Nanobody mutations against a cyclic nucleotide-binding domain

A phenylalanine on a helix, close to a loop tyrosine and a stretch of strand, marks the binding site on this cyclic nucleotide-binding domain-containing protein from Gammaproteobacteria. The binder is a nanobody. All its interfaces here are computer models, and every effect on binding is predicted from them rather than measured.

Target sequence: MTKLLENLYMFRGLSAADLSRIEAIAELESYSSGDLIFRQNDAADAFFVIQHGTVNIELDEEGDTGGHIAVATLGTGSHFGEMGFIDNQPRSASAIAASYSDILRIGYSAMKEVLESDSELSIHVYQQLARFLCSRLRLTTLDLRYERSQNLGHL

Starting nanobody: QVQLVESGGRLVQTGGSLRLSCAASGDTSSIDIMGWFRQAPGKEREFVAAILWIAPFMYYADSVAGRFTISRDNAKNTVALQMNSLKPEDTAIYYCAALAVGKSGGISDYWGQGTQVTVSS

In silico complex, binder last:
């Protein structure tokens, strides 16, 4: 558990004591393939770390059509659901287990208590989250970016 | 700056599996995303899969989702594409690509020379 958390981008370089405090607030949850972890627009109160497994991030295409737009696939050692920790907004997408998965749940309030005790730790964690989200944005727009470049080349 | 070399393309039968590898060299510290594109004869190059350099956060084209898996080895500066349940439609030249972010925030794309994958009926 500590080895998993210390390898997350947002927790890299933290002391063993800080990692142990974070580990103490994490709760292990297991999911079967197809299980919903959370739904788009749900209230958000926790983020998650994949200890083992695969999670798909999806957007609803239209209200009652049942269609979904795939956003990303996340593997072992990735985290998700952290956007509401940063901006206090509802879930921006649905998260669904794509295989049997063991996932750590970290509550927002408990994590904020850990960070409030140490301003340097807080700055570090938020900076790493911001950098991760920037990279994630570039990844999820890569297909569109390439498609636009091809179309402009014909003009 | 960044040089990309693909390997592993070959002839396989429908339903078979194949693993492609891509090695990055040069200024690899600027790499943000690595991925694969492919180009079939007579078609435009299309996106296949990409992964963040810092975490196993992956994005797949709909046509390959569930069949292909992208992975990375940061210690070796490599990315791999495991291709399962191959179809004749997967026949293409597969290109490794890297998106790098420069010190001033500029974005640059780097491409490998490609490796041929042929899926026979």
């Amino acid at each position: 558990m500590t080895k998993l958390l210390e390898n997350l981008y947002m927790f890299r370089g933290l002391s063993a004591a800080d990692l142990s405090r974070i580990e103490a607030i994490a709760e292990l949850e297991s999911y079967s393939s197809g299980d919903l972890i959370f739904r788009q627009n749900d209230a958000a109160d926790a983020f998650f770390v994949i200890q083992h497994g695969t999670v798909n991030i999806e957007l609803d295409e239209e209200g009652d059509t049942g269609g979904h737009i795939a956003v990303a696939t996340l593997g072992t050692g990735s985290h998700f659901g952290e956007m509401g920790f940063i901006d206090n907004q509802p879930r921006s997408a649905s998260a669904i287990a794509a295989s049997y998965s063991d996932i750590l749940r970290i509550g927002y309030s408990a994590m904020k208590e850990v960070l409030e005790s140490d301003s340097e730790l807080s700055i570090h964690v938020y900076q790493q989250l911001a950098r991760f989200l920037c990279s994630r944005l570039r990844l999820t727009t890569l297909d569109l970016r390439y498609e636009r470049s091809q179309n402009l080349g014909h003009l | 700056q960044v040089q990309l070399v693909e390997s592993g393309g070959r002839l396989v039968q429908t339903g078979g599996s194949l693993r492609l590898s891509c090695a990055a060299s040069g200024d690899t510290s600027s790499i943000d995303i690595m991925g694969w594109f492919r180009q079939a004869p007579g078609k435009e190059r299309e996106f296949v899969a990409a992964i963040l350099w810092i975490a196993p956060f992956m994005y797949y084209a709909d046509s390959v989702a569930g069949r292909f898996t992208i992975s990375r080895d940061n210690a070796k500066n490599t990315v791999a594409l495991q291709m399962n349940s191959l179809k004749p439609e997967d026949t293409a030249i597969y290109y490794c690509a890297a998106l790098a972010v420069g010190k001033s925030g500029g974005i640059s794309d780097y491409w490998g020379q490609g490796t041929q994958v042929t899926v026979s009926s």

Numbering is sequential along each chain. The nanobody's CDR2 loop meets that phenylalanine, Phe132, and forms backbone hydrogen bonds with target Thr73 and Gly75. CDR1, CDR3 and part of the framework lie along the target's helical surface from Ser135 to Tyr146.

Round 1 gives the nanobody phenylalanine in place of Ile54 and leucine in place of Phe57. Ile54 touches target Tyr9 and Phe132, while Phe57 lies against Ala72, Leu74, Arg136 and Leu139. Predicted binding is much weaker. Phe54 keeps only Tyr9, and Leu57 gains Phe132 but gives up Ala72 and Leu139. Either change in shape could spoil the fit.

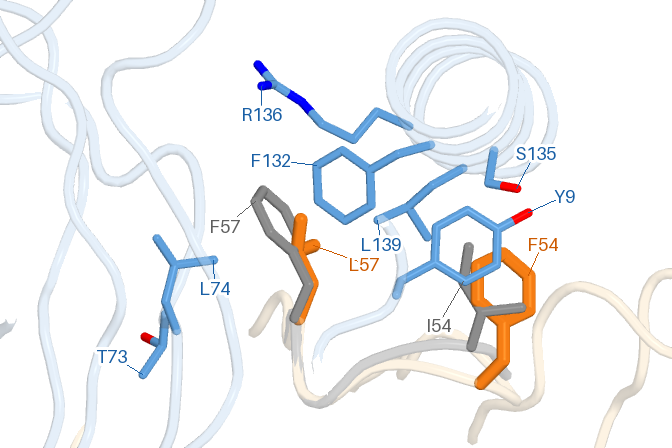
Phenylalanine at 54 and leucine at 57 near target Tyr9, Leu74 and Phe132, with old side chains gray, new ones orange and target residues blue. Here and below, any dashes link polar atoms that lie close in one sampled model; some don't hold up in repeat predictions, and the text doesn't count them.

Round 2 puts serine in place of Asp32 and glycine in place of Phe57. Asp32 hydrogen-bonds to target Ser135 and forms a salt bridge with Arg138; Phe57 spans strand and helix. The pair is expected to reduce affinity sharply. No reliable pose emerges, so blaming the lost charge or the lost ring is conjecture.

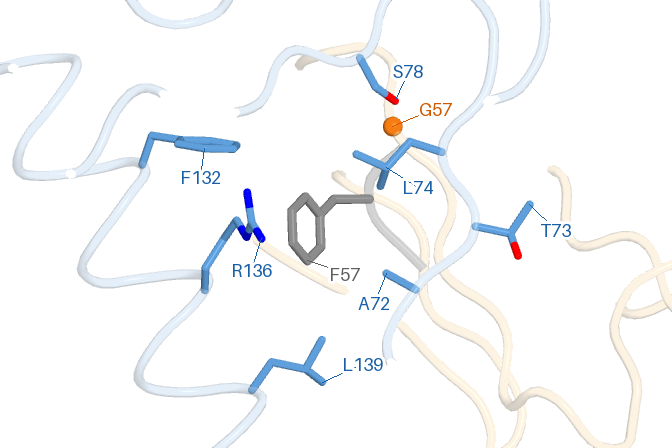
Glycine in place of Phe57, near target Ala72, Leu74 and Arg136.

Round 3 tries tryptophan in place of Ile54, the neighbor of target Tyr9 and Phe132. This is predicted to impair binding. Tryptophan keeps both partners and adds Arg131 and Ser135, so lost contacts do not explain the result. Its bulk may be awkward here.

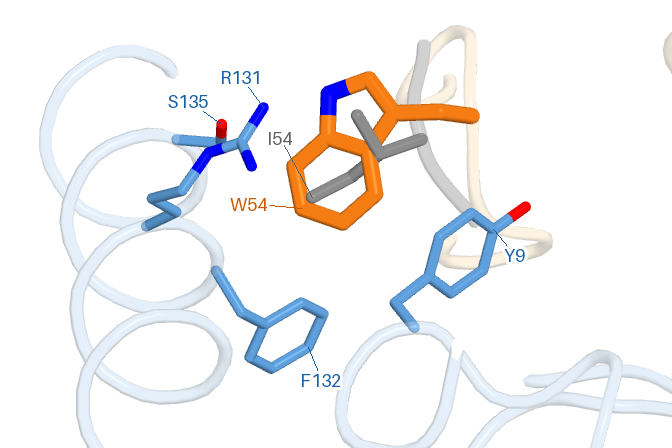
Tryptophan in place of Ile54, near target Tyr9, Arg131, Phe132 and Ser135.

Round 4, still from the starting design, puts tryptophan in place of Phe57 and histidine in place of Asp109. Phe57 contacts target Ala72, Leu74, Arg136 and Leu139, and Asp109 in CDR3 forms a salt bridge with Arg145. The mutations are predicted to strengthen binding, and both are carried forward. Trp57 trades Leu139 for Phe132, while His109 loses the salt bridge and only grazes Leu142. The larger ring plausibly fills the space between strand and helix better, though neither mutation can be credited alone.

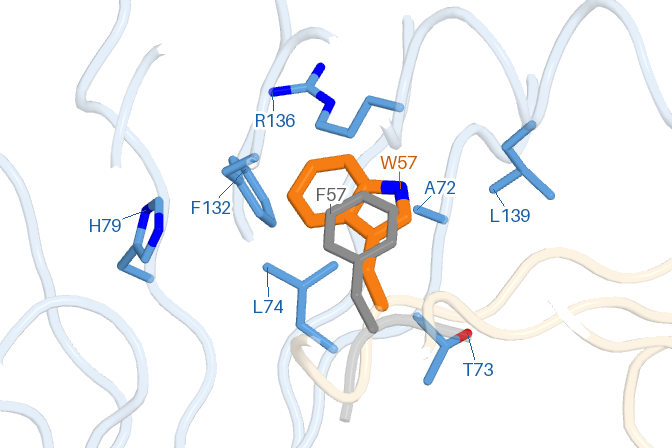
Tryptophan in place of Phe57, near target Ala72, Leu74, Phe132 and Arg136.

Round 5 places methionine in place of Trp57, whose ring rests on target Ala72, Leu74, Phe132 and Arg136. Predicted binding is weaker than for the best design so far. Methionine lets go of Ala72, the pose shifts, and binder Pro56 leaves target Gly77. A flexible chain probably supports this loop less well than a broad, rigid ring.

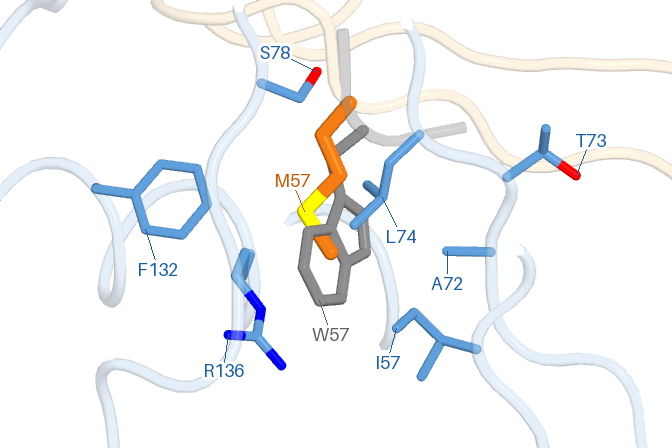
Methionine in place of Trp57, near target Ala72, Leu74 and Phe132.

Round 6 combines methionine in place of Trp57, the ring between strand and helix, with asparagine in place of His109, which brushes target Leu142. Together they are expected to reduce affinity. Asn109 settles against Leu142, but Met57 loses Ala72 and Arg136 while gaining Ser78. The pose shifts, and the loss of the backbone hydrogen bond from binder Pro56 to target Gly75 may outweigh new bonds elsewhere.

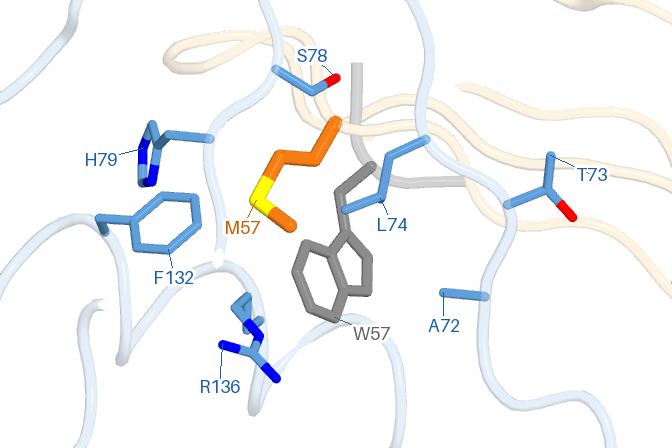
Methionine in place of Trp57, near target Leu74, Ser78 and Phe132.

Round 7 introduces phenylalanine in place of Leu52, a CDR2 residue lying against target Ser135, Arg136 and Leu139. It is predicted to weaken binding greatly. The ring keeps those partners and adds Phe132, while binder Trp111 loses target Tyr146. The contacts do not account for so large an effect, but the ring may crowd a snug spot against the helix.

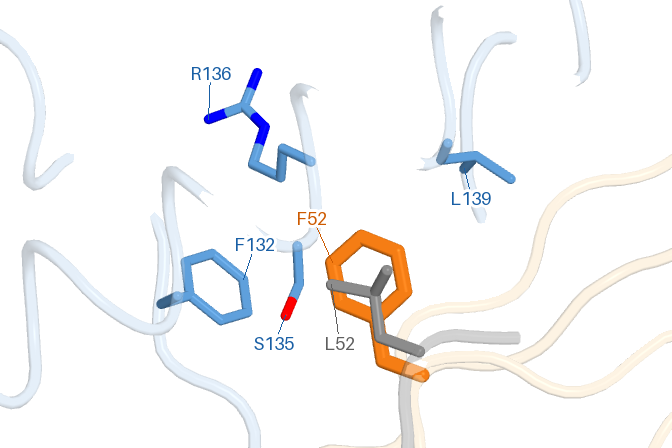
Phenylalanine in place of Leu52, near target Phe132, Ser135, Arg136 and Leu139.

Round 8 puts glutamine in place of both Tyr59, which touches target Val71, and Ile107, which has no lasting target contact. This is expected to enhance affinity, and the variant becomes the best design so far. Gln59 hydrogen-bonds to target Asp143, Gln107 skims Arg138, and framework residues Glu44 and Arg45 reach target Gln150. The added polar contacts may help, but the two mutations' shares cannot be separated.

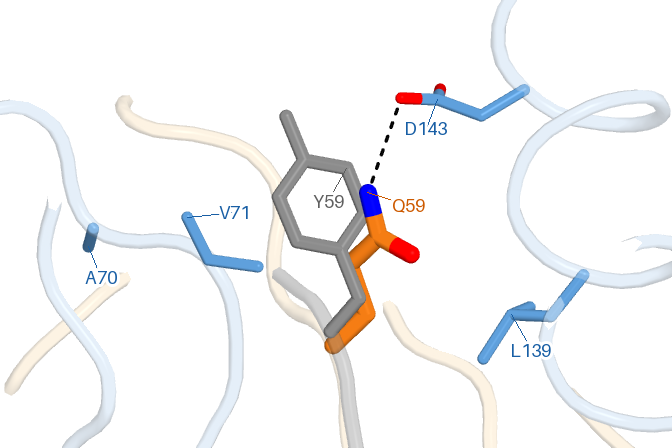
Glutamine in place of Tyr59, near target Val71, Leu139 and Asp143.

Round 9 tests glutamate in place of Trp57 and tyrosine in place of Gln59. Trp57 covers target Ala72, Leu74, Phe132 and Arg136, and Gln59 bonds to Asp143. Predicted binding is weaker. Glu57 forms a salt bridge with Arg136 but loses Ala72 and Phe132; Tyr59 exchanges the hydrogen bond for contact with Val71, Ala72 and Leu139. A salt bridge may not repay the cost of stripping water from a charge in such a hydrophobic spot, although Tyr59 could also contribute.

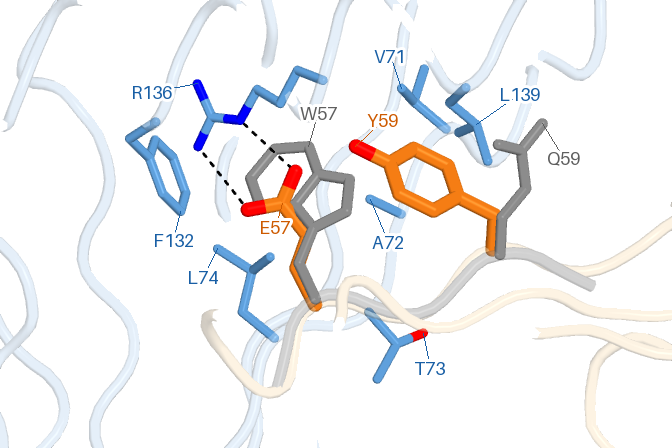
Glutamate at 57 and tyrosine at 59, near target Val71, Leu74, Arg136 and Leu139.

Round 10 brings alanine in place of Pro56 and histidine in place of Val101. Pro56 nestles against target Gly75, Gly77 and Ser78, and Val101 leans on Arg138. The pair is predicted to impair binding severely. Ala56 keeps the backbone bond to Gly75 but loses the other two partners, and His101 hardly reaches Arg138. Poorer packing at either site, or the loss of proline's rigidity, could be responsible.

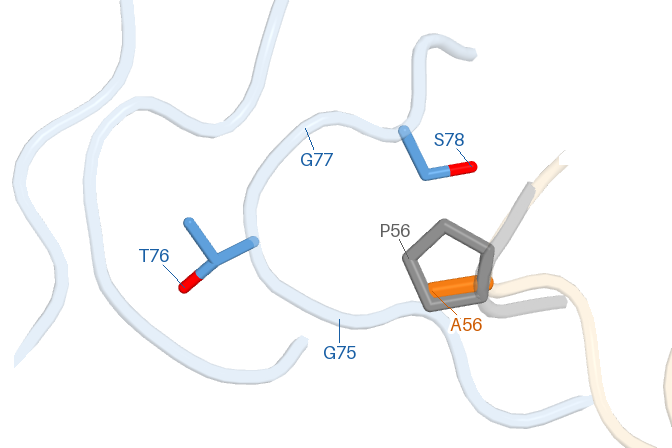
Alanine in place of Pro56, near target Gly75, Gly77 and Ser78.

Round 11 returns to methionine in place of Trp57, now with both glutamines present and the ring still on target Ala72, Leu74, Phe132 and Arg136. The mutation is predicted to weaken binding. This time methionine holds Ala72 and swaps Phe132 for Leu139, while binder Leu52 loses target Arg136. Its varying contacts across rounds suggest that it cannot cover everything tryptophan does.

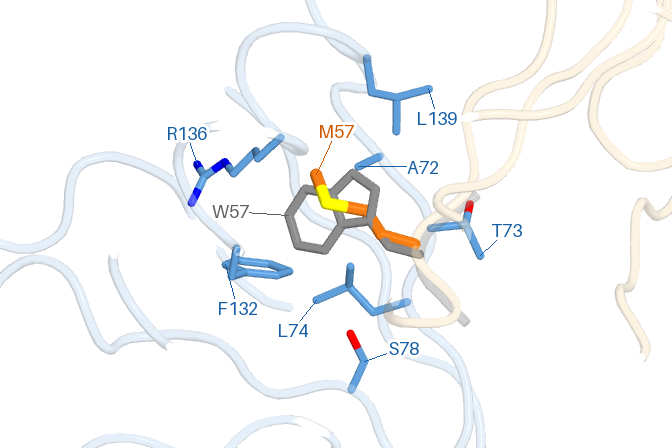
Methionine in place of Trp57, near target Ala72, Phe132 and Leu139.

Round 12 sets threonine in place of Ile54, beside the target's Tyr9 and Phe132 rings. This is expected to reduce affinity. Thr54 retains only Tyr9, and the framework contacts with target Gln150 disappear. Since the larger tryptophan also fares worse, the position seems to suit a medium-sized hydrophobic side chain.

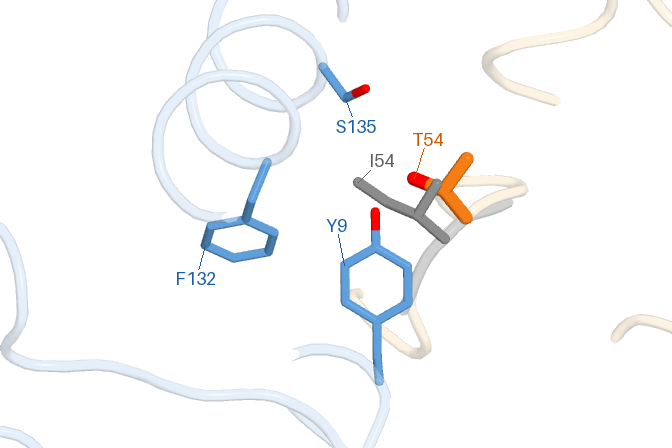
Threonine in place of Ile54, near target Tyr9, Phe132 and Ser135.

Round 13 puts tyrosine in place of Ser108, a CDR3 residue without a consistent partner on the target. Predicted binding is stronger, and the mutation is kept. Tyr108 lies against target Leu142 and Tyr146, and binder Ile33 and Leu99 also close in on Leu142. This hydrophobic cluster likely outweighs the loss of the framework's contacts with target Gln150 and of Leu99's with Arg138.

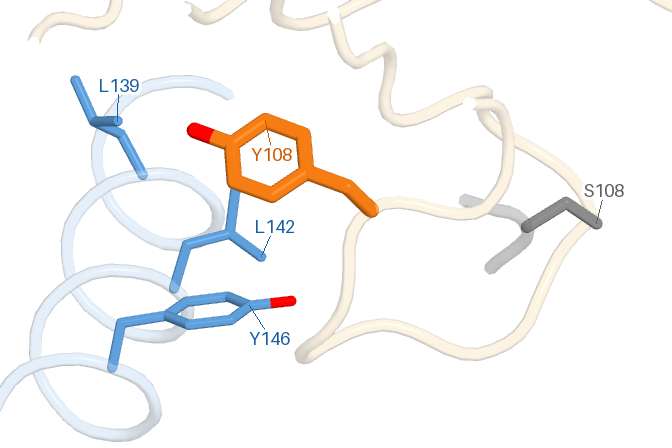
Tyrosine in place of Ser108, near target Leu142 and Tyr146, with the old binder laid onto the new pose.

Round 14 pairs glutamine in place of Asp32 with valine in place of Trp57. Asp32 bonds to target Ser135 and Arg138, and Trp57 reaches from Ala72 and Leu74 to Phe132 and Arg136. The combination is predicted to impair binding. Gln32 loses both polar bonds and only brushes Arg138, while Val57 falls short of Ala72. Either loss could explain the result.

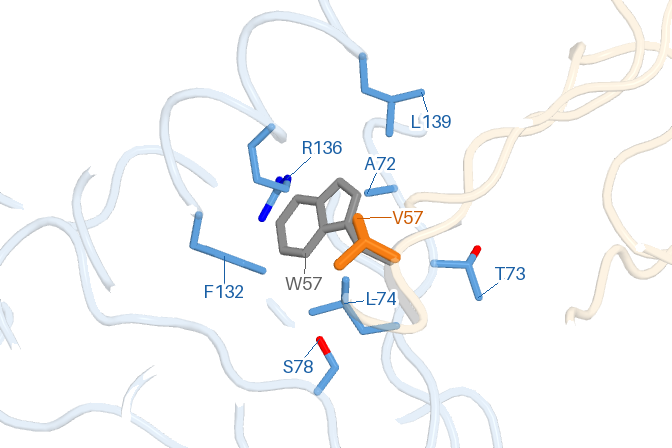
Valine in place of Trp57, near target Ala72, Leu74, Phe132 and Arg136.

Round 15 tries asparagine in place of Gly106, whose backbone hydrogen-bonds to target Arg145. Predicted binding is about the same, so glycine stays. Asn106 bonds to the backbone of target Arg138 and touches Thr141 and Leu142, but the Arg145 bond goes and binder Trp57 loses target Phe132. The gains and losses may simply cancel.

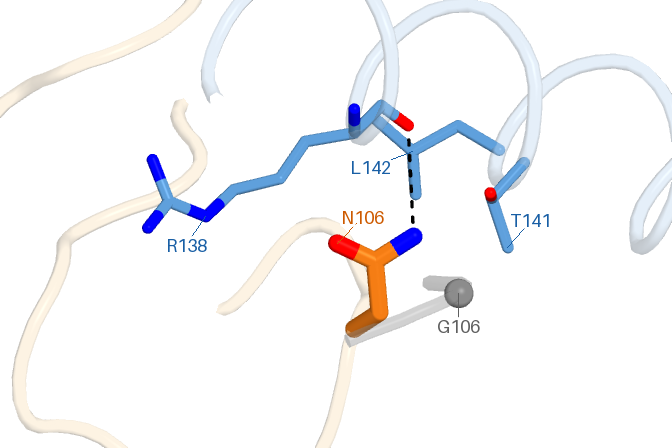
Asparagine in place of Gly106, near target Arg138, Thr141 and Leu142.

The best design overall comes from round 13 and carries Trp57, Gln59, Gln107, Tyr108 and His109. Its predicted binding is much stronger than that of the starting nanobody. In its confidently modelled interface, Gln59 bonds to the backbone of target Val71 instead of Asp143 and touches Leu139, while Gln107 rests on Arg145.

Final nanobody: QVQLVESGGRLVQTGGSLRLSCAASGDTSSIDIMGWFRQAPGKEREFVAAILWIAPWMQYADSVAGRFTISRDNAKNTVALQMNSLKPEDTAIYYCAALAVGKSGGQYHYWGQGTQVTVSS

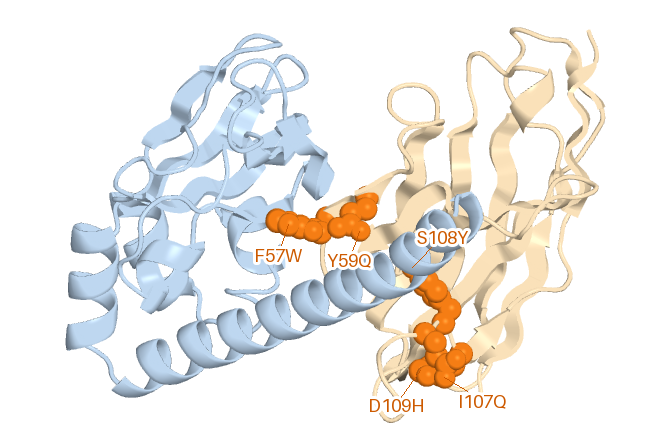
The whole final complex, with the target pale blue, the binder pale orange and side chains that differ from the start as orange spheres.

Against this target, the predictions favor a binder whose CDR2 fits closely between strand and helix. That means a broad aromatic side chain at 57, best met here by tryptophan, with medium-sized aliphatic ones at 52 and 54. Binder Pro56 and Met58 supply backbone hydrogen bonds to target Gly75 and Thr73. Farther along the helix, the predictions favor tyrosine at 108, covering target Leu142 and Tyr146, with binder Ile33 and Leu99 alongside. They also lean toward aspartate at 32 facing target Arg138, proline at 56 and glutamine at 59, though that evidence comes only from paired mutations.

The predictions argue against aromatic bulk at 52 or 54, a small polar residue at 54, and small, flexible or acidic replacements at 57. Extra contacts alone do not ensure stronger predicted binding: a ring helps at 108, where the binder has no steady contact to begin with, but hurts at 52 and 54, where smaller side chains already appear to fit.